Shaping a minibinder for a bacterial SCP2 sterol-binding domain-containing protein

The binder covers a largely nonpolar surface on its target, a bacterial SCP2 sterol-binding domain-containing protein. Helices bearing methionine, leucine and phenylalanine form much of it, alongside strands and loops that offer backbone groups for hydrogen bonding. The binder has 66 residues, arranged as three helices and a short tail.

Target sequence: MPRVNSVQEIFENLDENFQADKAEGVDAVFQFDLTGDNGAKYWLKVADKEYEVQEGEHADPTMTLTATADDYIAVINGDLAPMPAFMQGRIKVKGDMGLALKLQAIFGL

Starting binder: MKKTYQELFKEKLLERKDDLFSGGKSSKEFKDLWDAFIKNPDSDEAFEKFSRLFLRILKSLSFQPD

Co-folded model of the target and the binder:
């Protein structure tokens, strides 16, 4: 993913990389709760070999990632490594996080 | 005795275990490796296998390549 300067850019870039054949059997909603003055909530649904991304809060997410927008952008850009971020509590995950393993293949990364 | 990075990571995972499994359907790979780690948290092999999977998951959630 190219460098991003906002939360919105992260979720705009997903359209370019979706690989429907890698989404076989996936039925999950990934909620991203990105906090701070520059934050937003987004959810990403993958089901029926399709996806949908929307700003807002989903009623029944499969899992939720919580972070400040700045920290998550830093992880996306490679300025903060994911494991240190988790260990420091800068990224928090809740729910069935094992389903997230498929996202890398689905979005071609 | 000092705690290693691996011991601190293990403690972080165990502290969050109820959060990591709430409300969902895990992949078979995730469930098998997590169960092996939880059943024997002192096994270096079980911990190494799960920690590699967990790093892949964190990278995936950040839309990063392996």
């Amino acid at each position: 993913m190219p460098r991003v300067n906002s939360v919105q850019e992260i979720f705009e870039n997903l359209d370019e990389n979706f690989q429907a054949d890698k989404a076989e059997g996936v039925d999950a909603v990934f909620q991203f709760d990105l906090t701070g003055d520059n934050g937003a909530k987004y959810w990403l649904k993958v089901a029926d070999k399709e996806y949908e991304v929307q700003e807002g809060e989903h009623a029944d997410p499969t899992m939720t990632l919580t972070a400040t927008a700045d920290d998550y952008i830093a992880v996306i850009n490679g300025d903060l490594a994911p494991m240190p971020a988790f260990m420091q509590g800068r990224i928090k995950v809740k729910g069935d996080m094992g389903l997230a393993l498929k996202l890398q293949a689905i979005f071609g990364l | 005795m000092k705690k290693t990075y691996q011991e601190l990571f293990k403690e972080k995972l165990l502290e969050r275990k109820d959060d990591l499994f709430s409300g969902g359907k895990s992949s078979k790979e995730f469930k098998d490796l997590w169960d092996a780690f939880i059943k024997n948290p002192d096994s270096d092999e079980a911990f190494e296998k799960f920690s590699r999977l967990f790093l892949r998951i964190l990278k995936s959630l950040s839309f990063q390549p392996d």

Every structure and binding outcome here is a computed prediction, untested by experiment. Each swap changes a binder residue, and each variant is made from the running best, initially the starting binder.

1. Assuming the Y5F/F30G/L61V variant were built, would it beat the running best at binding the target? Prediction: probably not; they would be about even, so the starting binder stays. In the first helix, F5 keeps the tyrosine's contact with target M87 and adds M83. Glycine at 30 gives up target M97 and G98, while V61 loses target A100 but retains M63, L65 and a backbone hydrogen bond to Y72. New backbone bonds from binder F21 and S22 to target G95 may offset the losses.

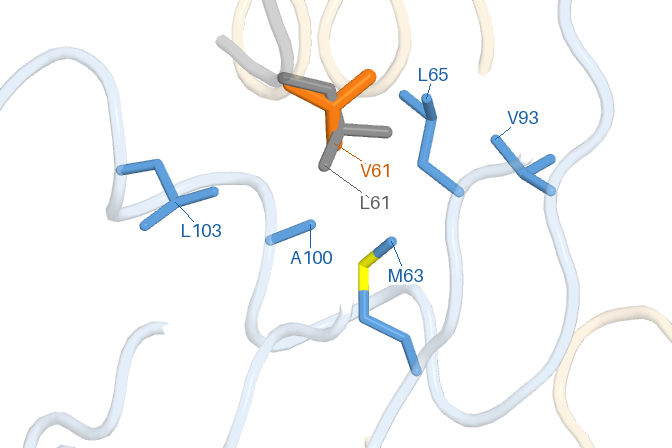
L61V near target M63, L65 and A100, with the old side chain gray, the new one orange and target residues blue. Each close-up shows one of several predicted models, with close polar atoms joined by dashes; a bond that most other predictions lack is treated as absent in the text.

2. True or false: F54V/D66Q would cost the binder some of its binding. Prediction: false; it gains a great deal and becomes the running best. In the third helix, the smaller V54 still meets target M83 and F86 but no longer reaches M97. The tail's last residue sheds a negative charge and, as before, only grazes target Q104. Binder D19 and S22 now lie against target K94, suggesting a shift in fit, but neither swap can be credited alone.

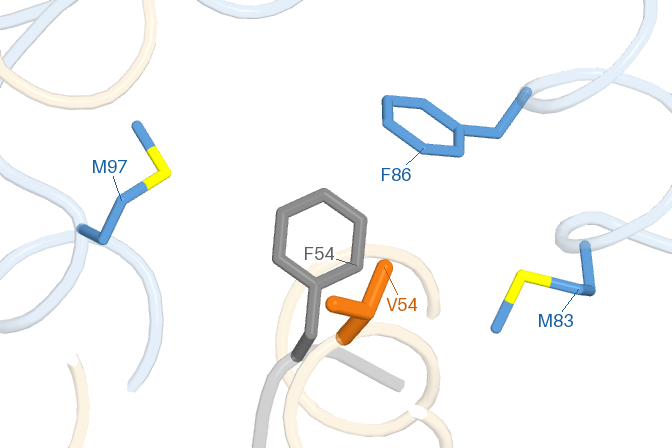
F54V beside target M83, F86 and M97.

3. Does R56K/F63I sacrifice binding strength? Prediction: yes, a large amount. In the tail, F63 nestles among target M1, L14, F32, L103 and F107, whereas isoleucine reaches only F32 and L109. Lysine at 56 also loses most of the arginine's contact with target L101. Poorer filling of a nonpolar pocket is a plausible cause, though both swaps may contribute.

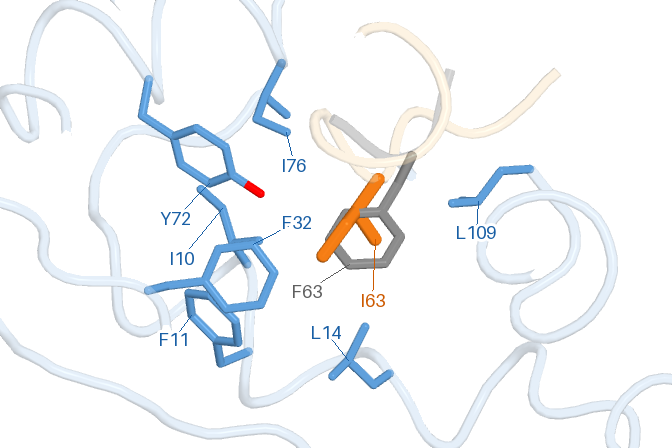
F63I among target L14, F32 and L109.

4. Claim: S51Y/Q64I makes a better binder than the running best. Agree or disagree? Prediction: disagree; it binds worse. Y51 extends from the third helix onto target M83, which serine hardly reaches. I64 rests on target V75 and I76 but cannot make glutamine's hydrogen bond to the V75 backbone. That bond may be worth more than the added nonpolar contact.

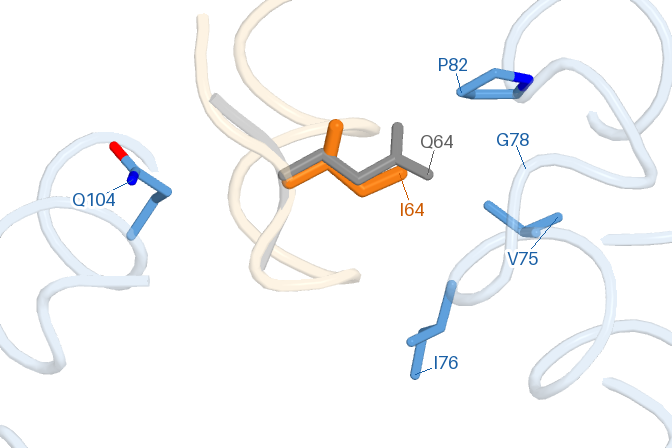
Q64I next to target V75 and I76.

5. If L20V/K59T were adopted, would it be worth keeping for binding purposes? Prediction: no, binding declines sharply. L20, in the first helix, leans on target M97, which the shorter valine only brushes. Neighboring binder D19 loses both target K94 and its backbone bond to G95. Position 59 is peripheral before and after, so the shortening at 20 seems the likelier cause.

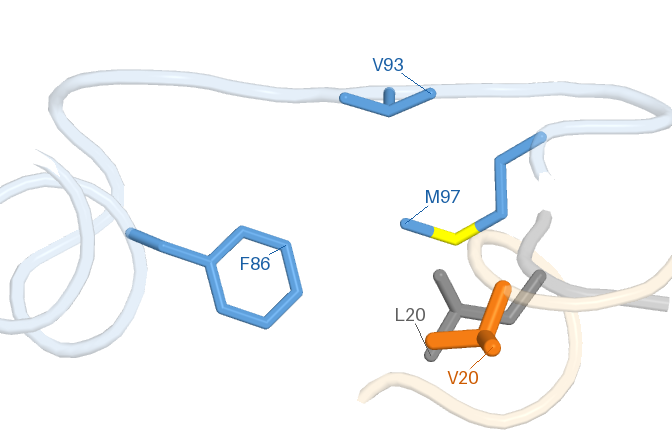
L20V with target F86, V93 and M97.

6. Assuming I57M/K59T were built, would it outbind the running best? Prediction: probably not; it would fall far short. From the third helix, I57 spans target M97 and L101, while methionine trades L101 for V93. T59 loses the lysine's faint touch on target P82. Branched isoleucine may fit better than a flexible chain, but K59T is shared with the previous variant and cannot be cleared.

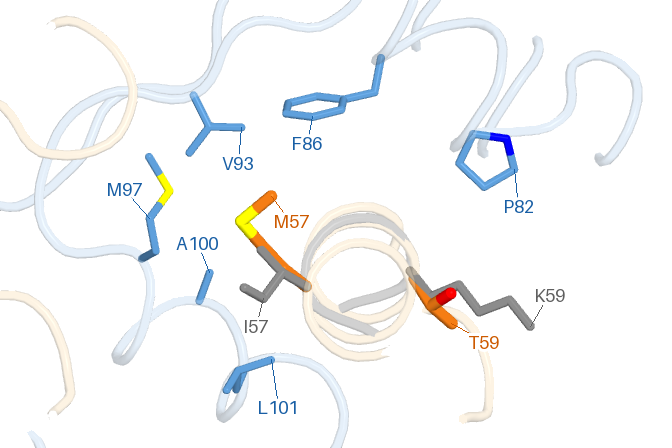
I57M/K59T near target P82, V93, M97 and L101.

7. True or false: L20A/L55Y would cost the binder some of its hold. Prediction: true, much binding is lost. Like valine, alanine at 20 scarcely reaches target M97. Y55 keeps the leucine's contact with target M83, but adjacent binder V54 comes away from target F86. The result fits a need for leucine's reach at 20, without isolating it.

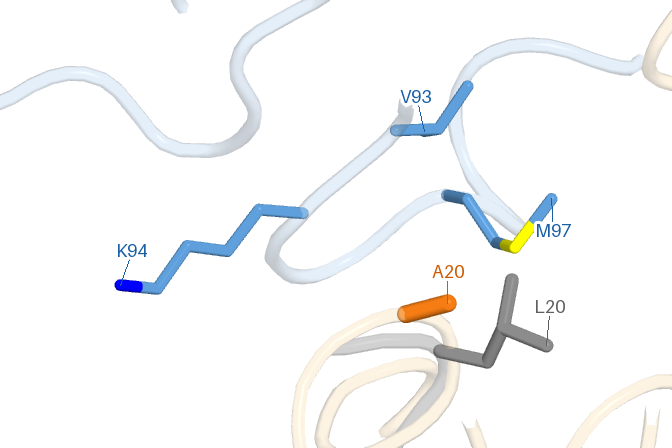
L20A with target V93, K94 and M97.

8. Does S22Q/F63M give up binding strength? Prediction: yes, strength drops steeply. Loop residue 22 moves from target K94 to G95. Binder M63 keeps target M1 and finds I76 and L109, but abandons L14, F32, L103 and F107. A slender methionine seems a poor substitute for a broad ring here, although binder V54 also loses target M83 and F86.

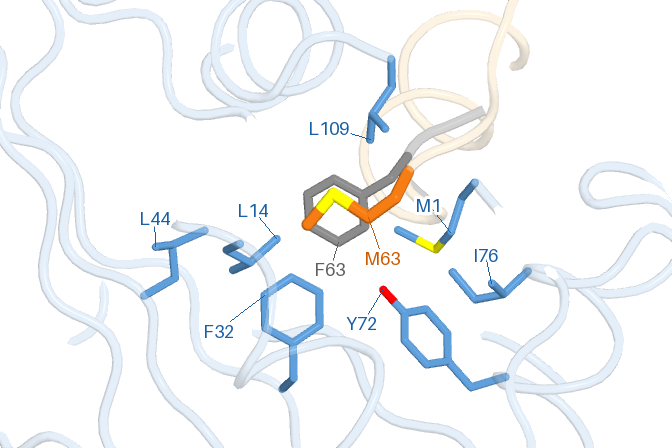
F63M among target M1, L14, F32, I76 and L109.

9. Claim: L13F/L55Y/I57W binds better than the running best. Agree or disagree? Prediction: disagree; it binds far worse. F13 and Y55 keep their respective target partners, F86 and M83. W57 retains target M97 and gains F86 and V93, but both it and binder R56 lose target L101. As with methionine at 57, turning away from L101 may be costly, though the other new rings could share the blame.

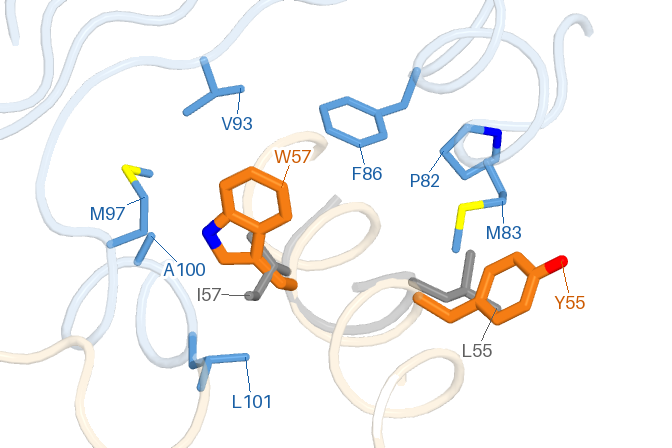
L55Y/I57W near target M83, F86, V93, M97 and L101.

10. If R16M/K59R were adopted, would it be worth keeping? Prediction: not especially; binding barely changes, and the running best stands. In the first helix, R16 hydrogen-bonds to the backbone of target F86, and methionine substitutes nonpolar contact with the same residue. R59, like lysine, only skims target P82. The exchange at 16 appears roughly even.

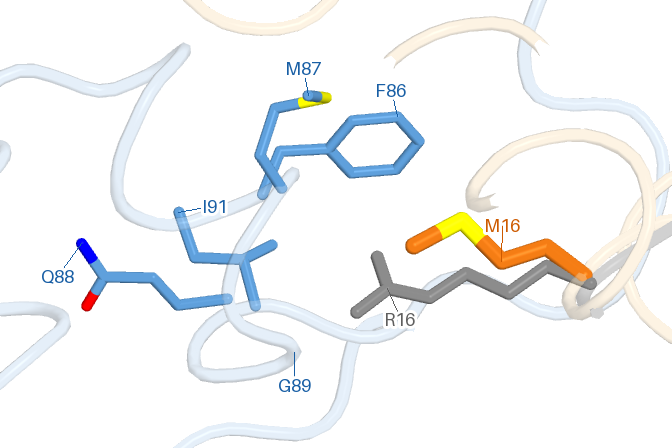
R16M beside target F86, M87 and G89.

11. Assuming K28E/S60I/Q64I were built, would it bind more tightly than the running best? Prediction: probably not; it would fall short. Position 28 makes no lasting target contact in either form. I60 replaces serine's hydrogen bonds to the target backbone at A100, L101 and Q104 with nonpolar contact along L101, L103, Q104 and L109. I64 again forfeits the bond to target V75, which makes it a suspect, and binder F63 loses target M1 and F107.

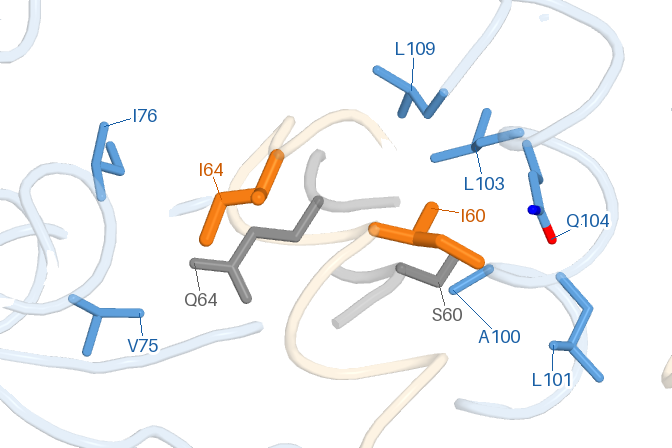
S60I/Q64I near target V75, I76, L101 and Q104.

12. True or false: L58F/Q66N would cost some binding. Prediction: true, binding is lost. In the third helix, L58 sits against target P82, M83 and F86. Phenylalanine leaves P82 and reaches V93 and M97, while binder V54 loses target M83 and F86, so the ring may disturb its neighbors' fit. N66 gives up only a marginal touch on target Q104.

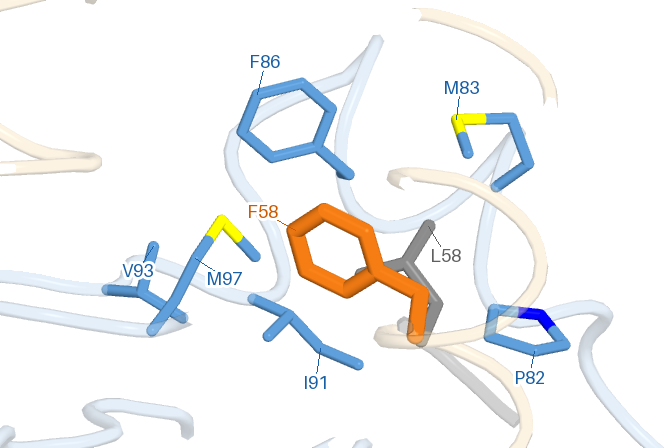
L58F among target P82, M83, F86, V93 and M97.

13. Does D19Y/L20F sacrifice binding strength? Prediction: yes, strength falls. Y19 preserves the contact with target K94 and the backbone bond to G95, while F20 keeps target M97 and adds F86. These contacts do not explain the decline, though removing a negative charge beside a target lysine could play a part.

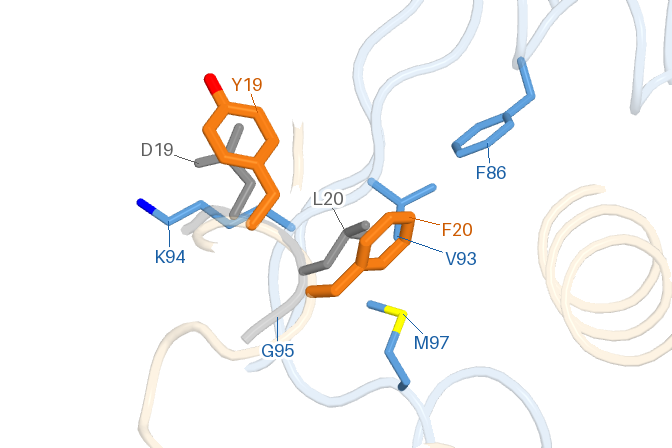
D19Y/L20F near target F86, K94, G95 and M97.

14. Claim: R16P/F30W is a better binder than the running best. Agree or disagree? Prediction: disagree; it binds much worse. P16 loses the arginine's hydrogen bond to target F86 and offers no replacement, while W30 meets target M97 as phenylalanine does. Since the methionine variant holds level without that bond, proline's tendency to disrupt helices may matter more.

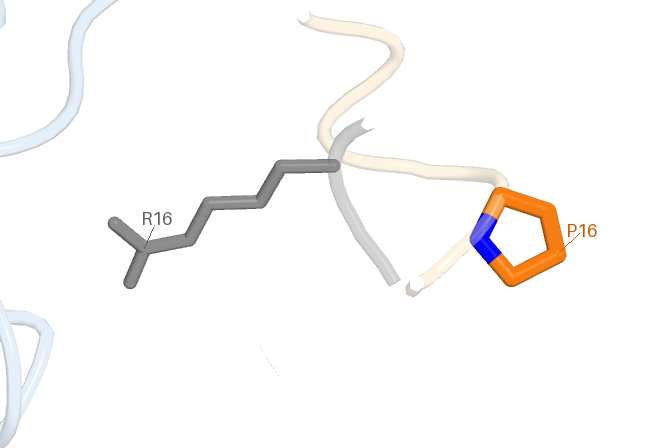
R16P, with the old binder laid onto the new pose and no target residue close enough to draw.

15. If F9I/R16Y were adopted, would it earn its place? Prediction: no, binding declines. I9 still touches target M87, but binder Y5 and K12 lose it. Y16 hydrogen-bonds to the target backbone at G89 instead of F86. The first helix may therefore sit less snugly over target M87.

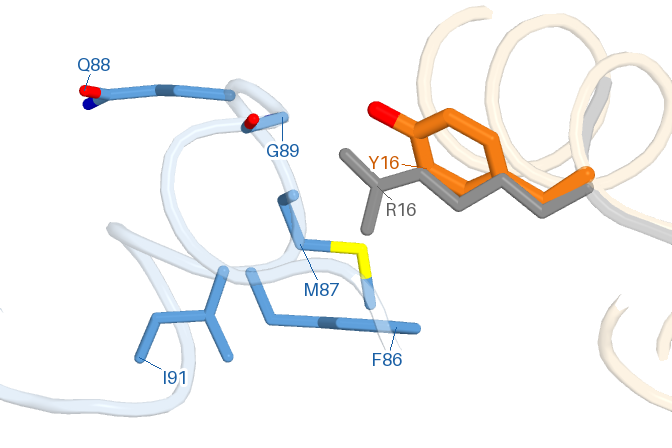
R16Y beside target F86, M87 and G89.

16. Assuming E29V/S60L were built, would it beat the running best at binding? Prediction: most likely, yes, and it becomes the running best. L60 exchanges serine's hydrogen bonds for nonpolar contact with target A100, L101, Q104 and L109. In the second helix, V29 lightly touches target L101, where glutamate has no steady partner, and binder S27 gains a hydrogen bond to target D96 and contact with G98. Either swap could account for the gain.

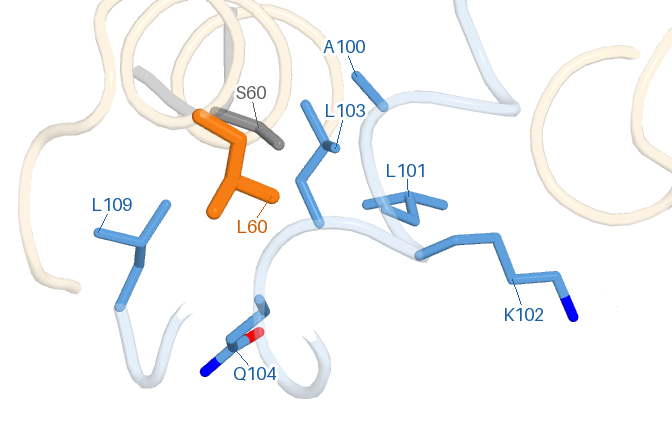
S60L among target A100, L101, Q104 and L109.

17. True or false: K12Y/F63M would weaken the binder's hold. Prediction: true, binding weakens. Y12 keeps the lysine's contact with target M87 and adds F86, including a hydrogen bond to its backbone. Binder M63 retains target M1, L14 and F32 but loses I10, L44 and L109. Again methionine covers less of the pocket, which may outweigh the additions at 12.

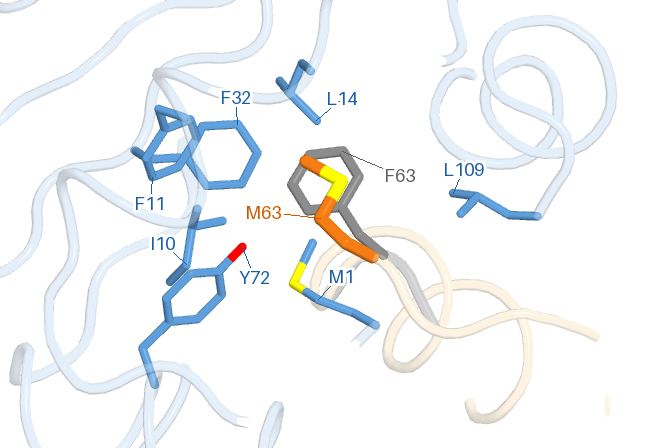
F63M among target M1, I10, L14, F32 and L109.

18. Does F9N/L58N/L60E sacrifice binding strength? Prediction: yes, severely. In the running best, F9 covers target M87, L58 covers target P82, M83 and F86, and L60 lies by target A100 and L101. The variant cannot be placed reliably on the target, so its contacts are unknown. Burying polar or charged groups against these greasy patches would presumably be costly.

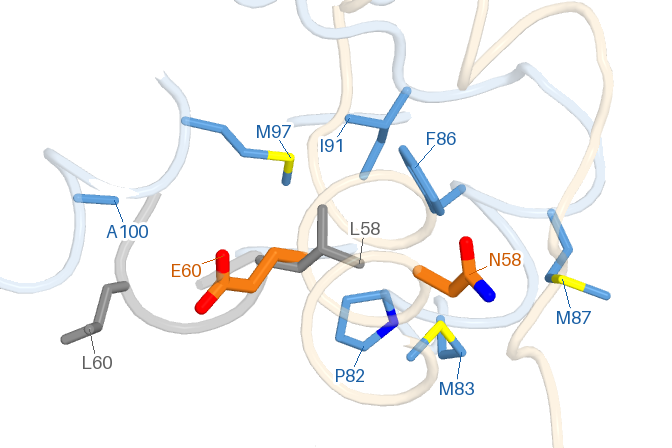
L58N/L60E, with the variant laid onto the earlier design's pose near target P82, M83, F86 and A100.

19. Claim: W34F/V54F/L60S binds better than the running best. Agree or disagree? Prediction: agree; it binds better and takes over as the running best. The restored S60 hydrogen-bonds to the target backbone at A100 and Q104, and the restored F54 meets target M83 and F86, as valine does. Binder K12 and L13 gain contact with target F86. Position 34, in the second helix, has no steady target contact with either ring, so any effect there is probably indirect.

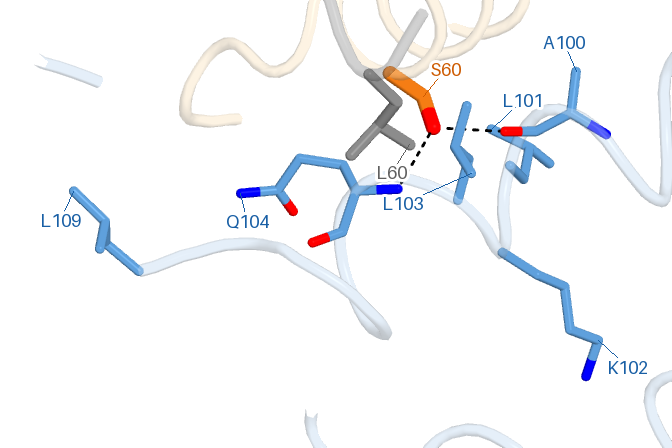
L60S beside target A100, L101 and Q104.

Variant 19 is the best design overall: MKKTYQELFKEKLLERKDDLFSGGKSSKVFKDLFDAFIKNPDSDEAFEKFSRLFLRILKSLSFQPQ

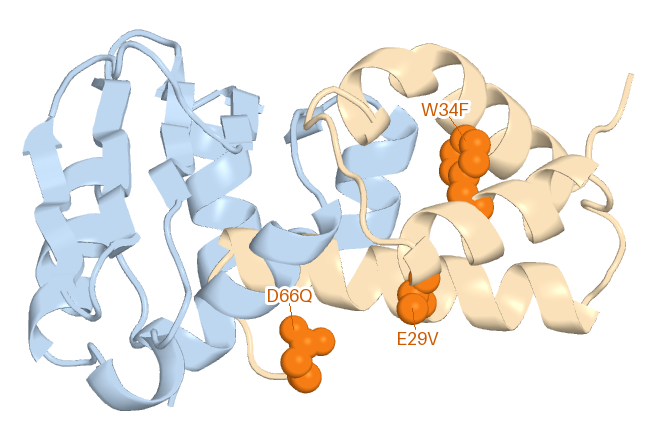
The final complex, with the target pale blue, the binder pale orange and side chains that differ from the start as orange spheres.

This design is predicted to bind far better than the start, yet with 54 and 60 restored it carries only E29V/W34F/D66Q. None of these residues makes a substantial target contact in the final model, so their direct contacts do not explain the gain. They may instead alter how the binder folds or settles onto the target.

The predictions favor a nonpolar face with well-matched side chains. Binder Y5, F9, L13, F54, L55 and L58 cover the target patch around M83, F86 and M87. Leucine at 20 reaches target M97, isoleucine at 57 spans target M97 and L101, and phenylalanine at 63 fills the pocket around target L14 and F32. They also favor hydrogen bonds to the target backbone, from binder Q64 to V75 and from the stretch around binder D19 to G95. There is some latitude, since improved designs carry valine or phenylalanine at 54 and serine or leucine at 60. Because swaps always come in combination, the cautions are inferences: avoid resizing L20, replacing I57 or F63, enlarging L58, making Q64 nonpolar, putting proline in the first helix, or introducing several polar groups into the nonpolar face.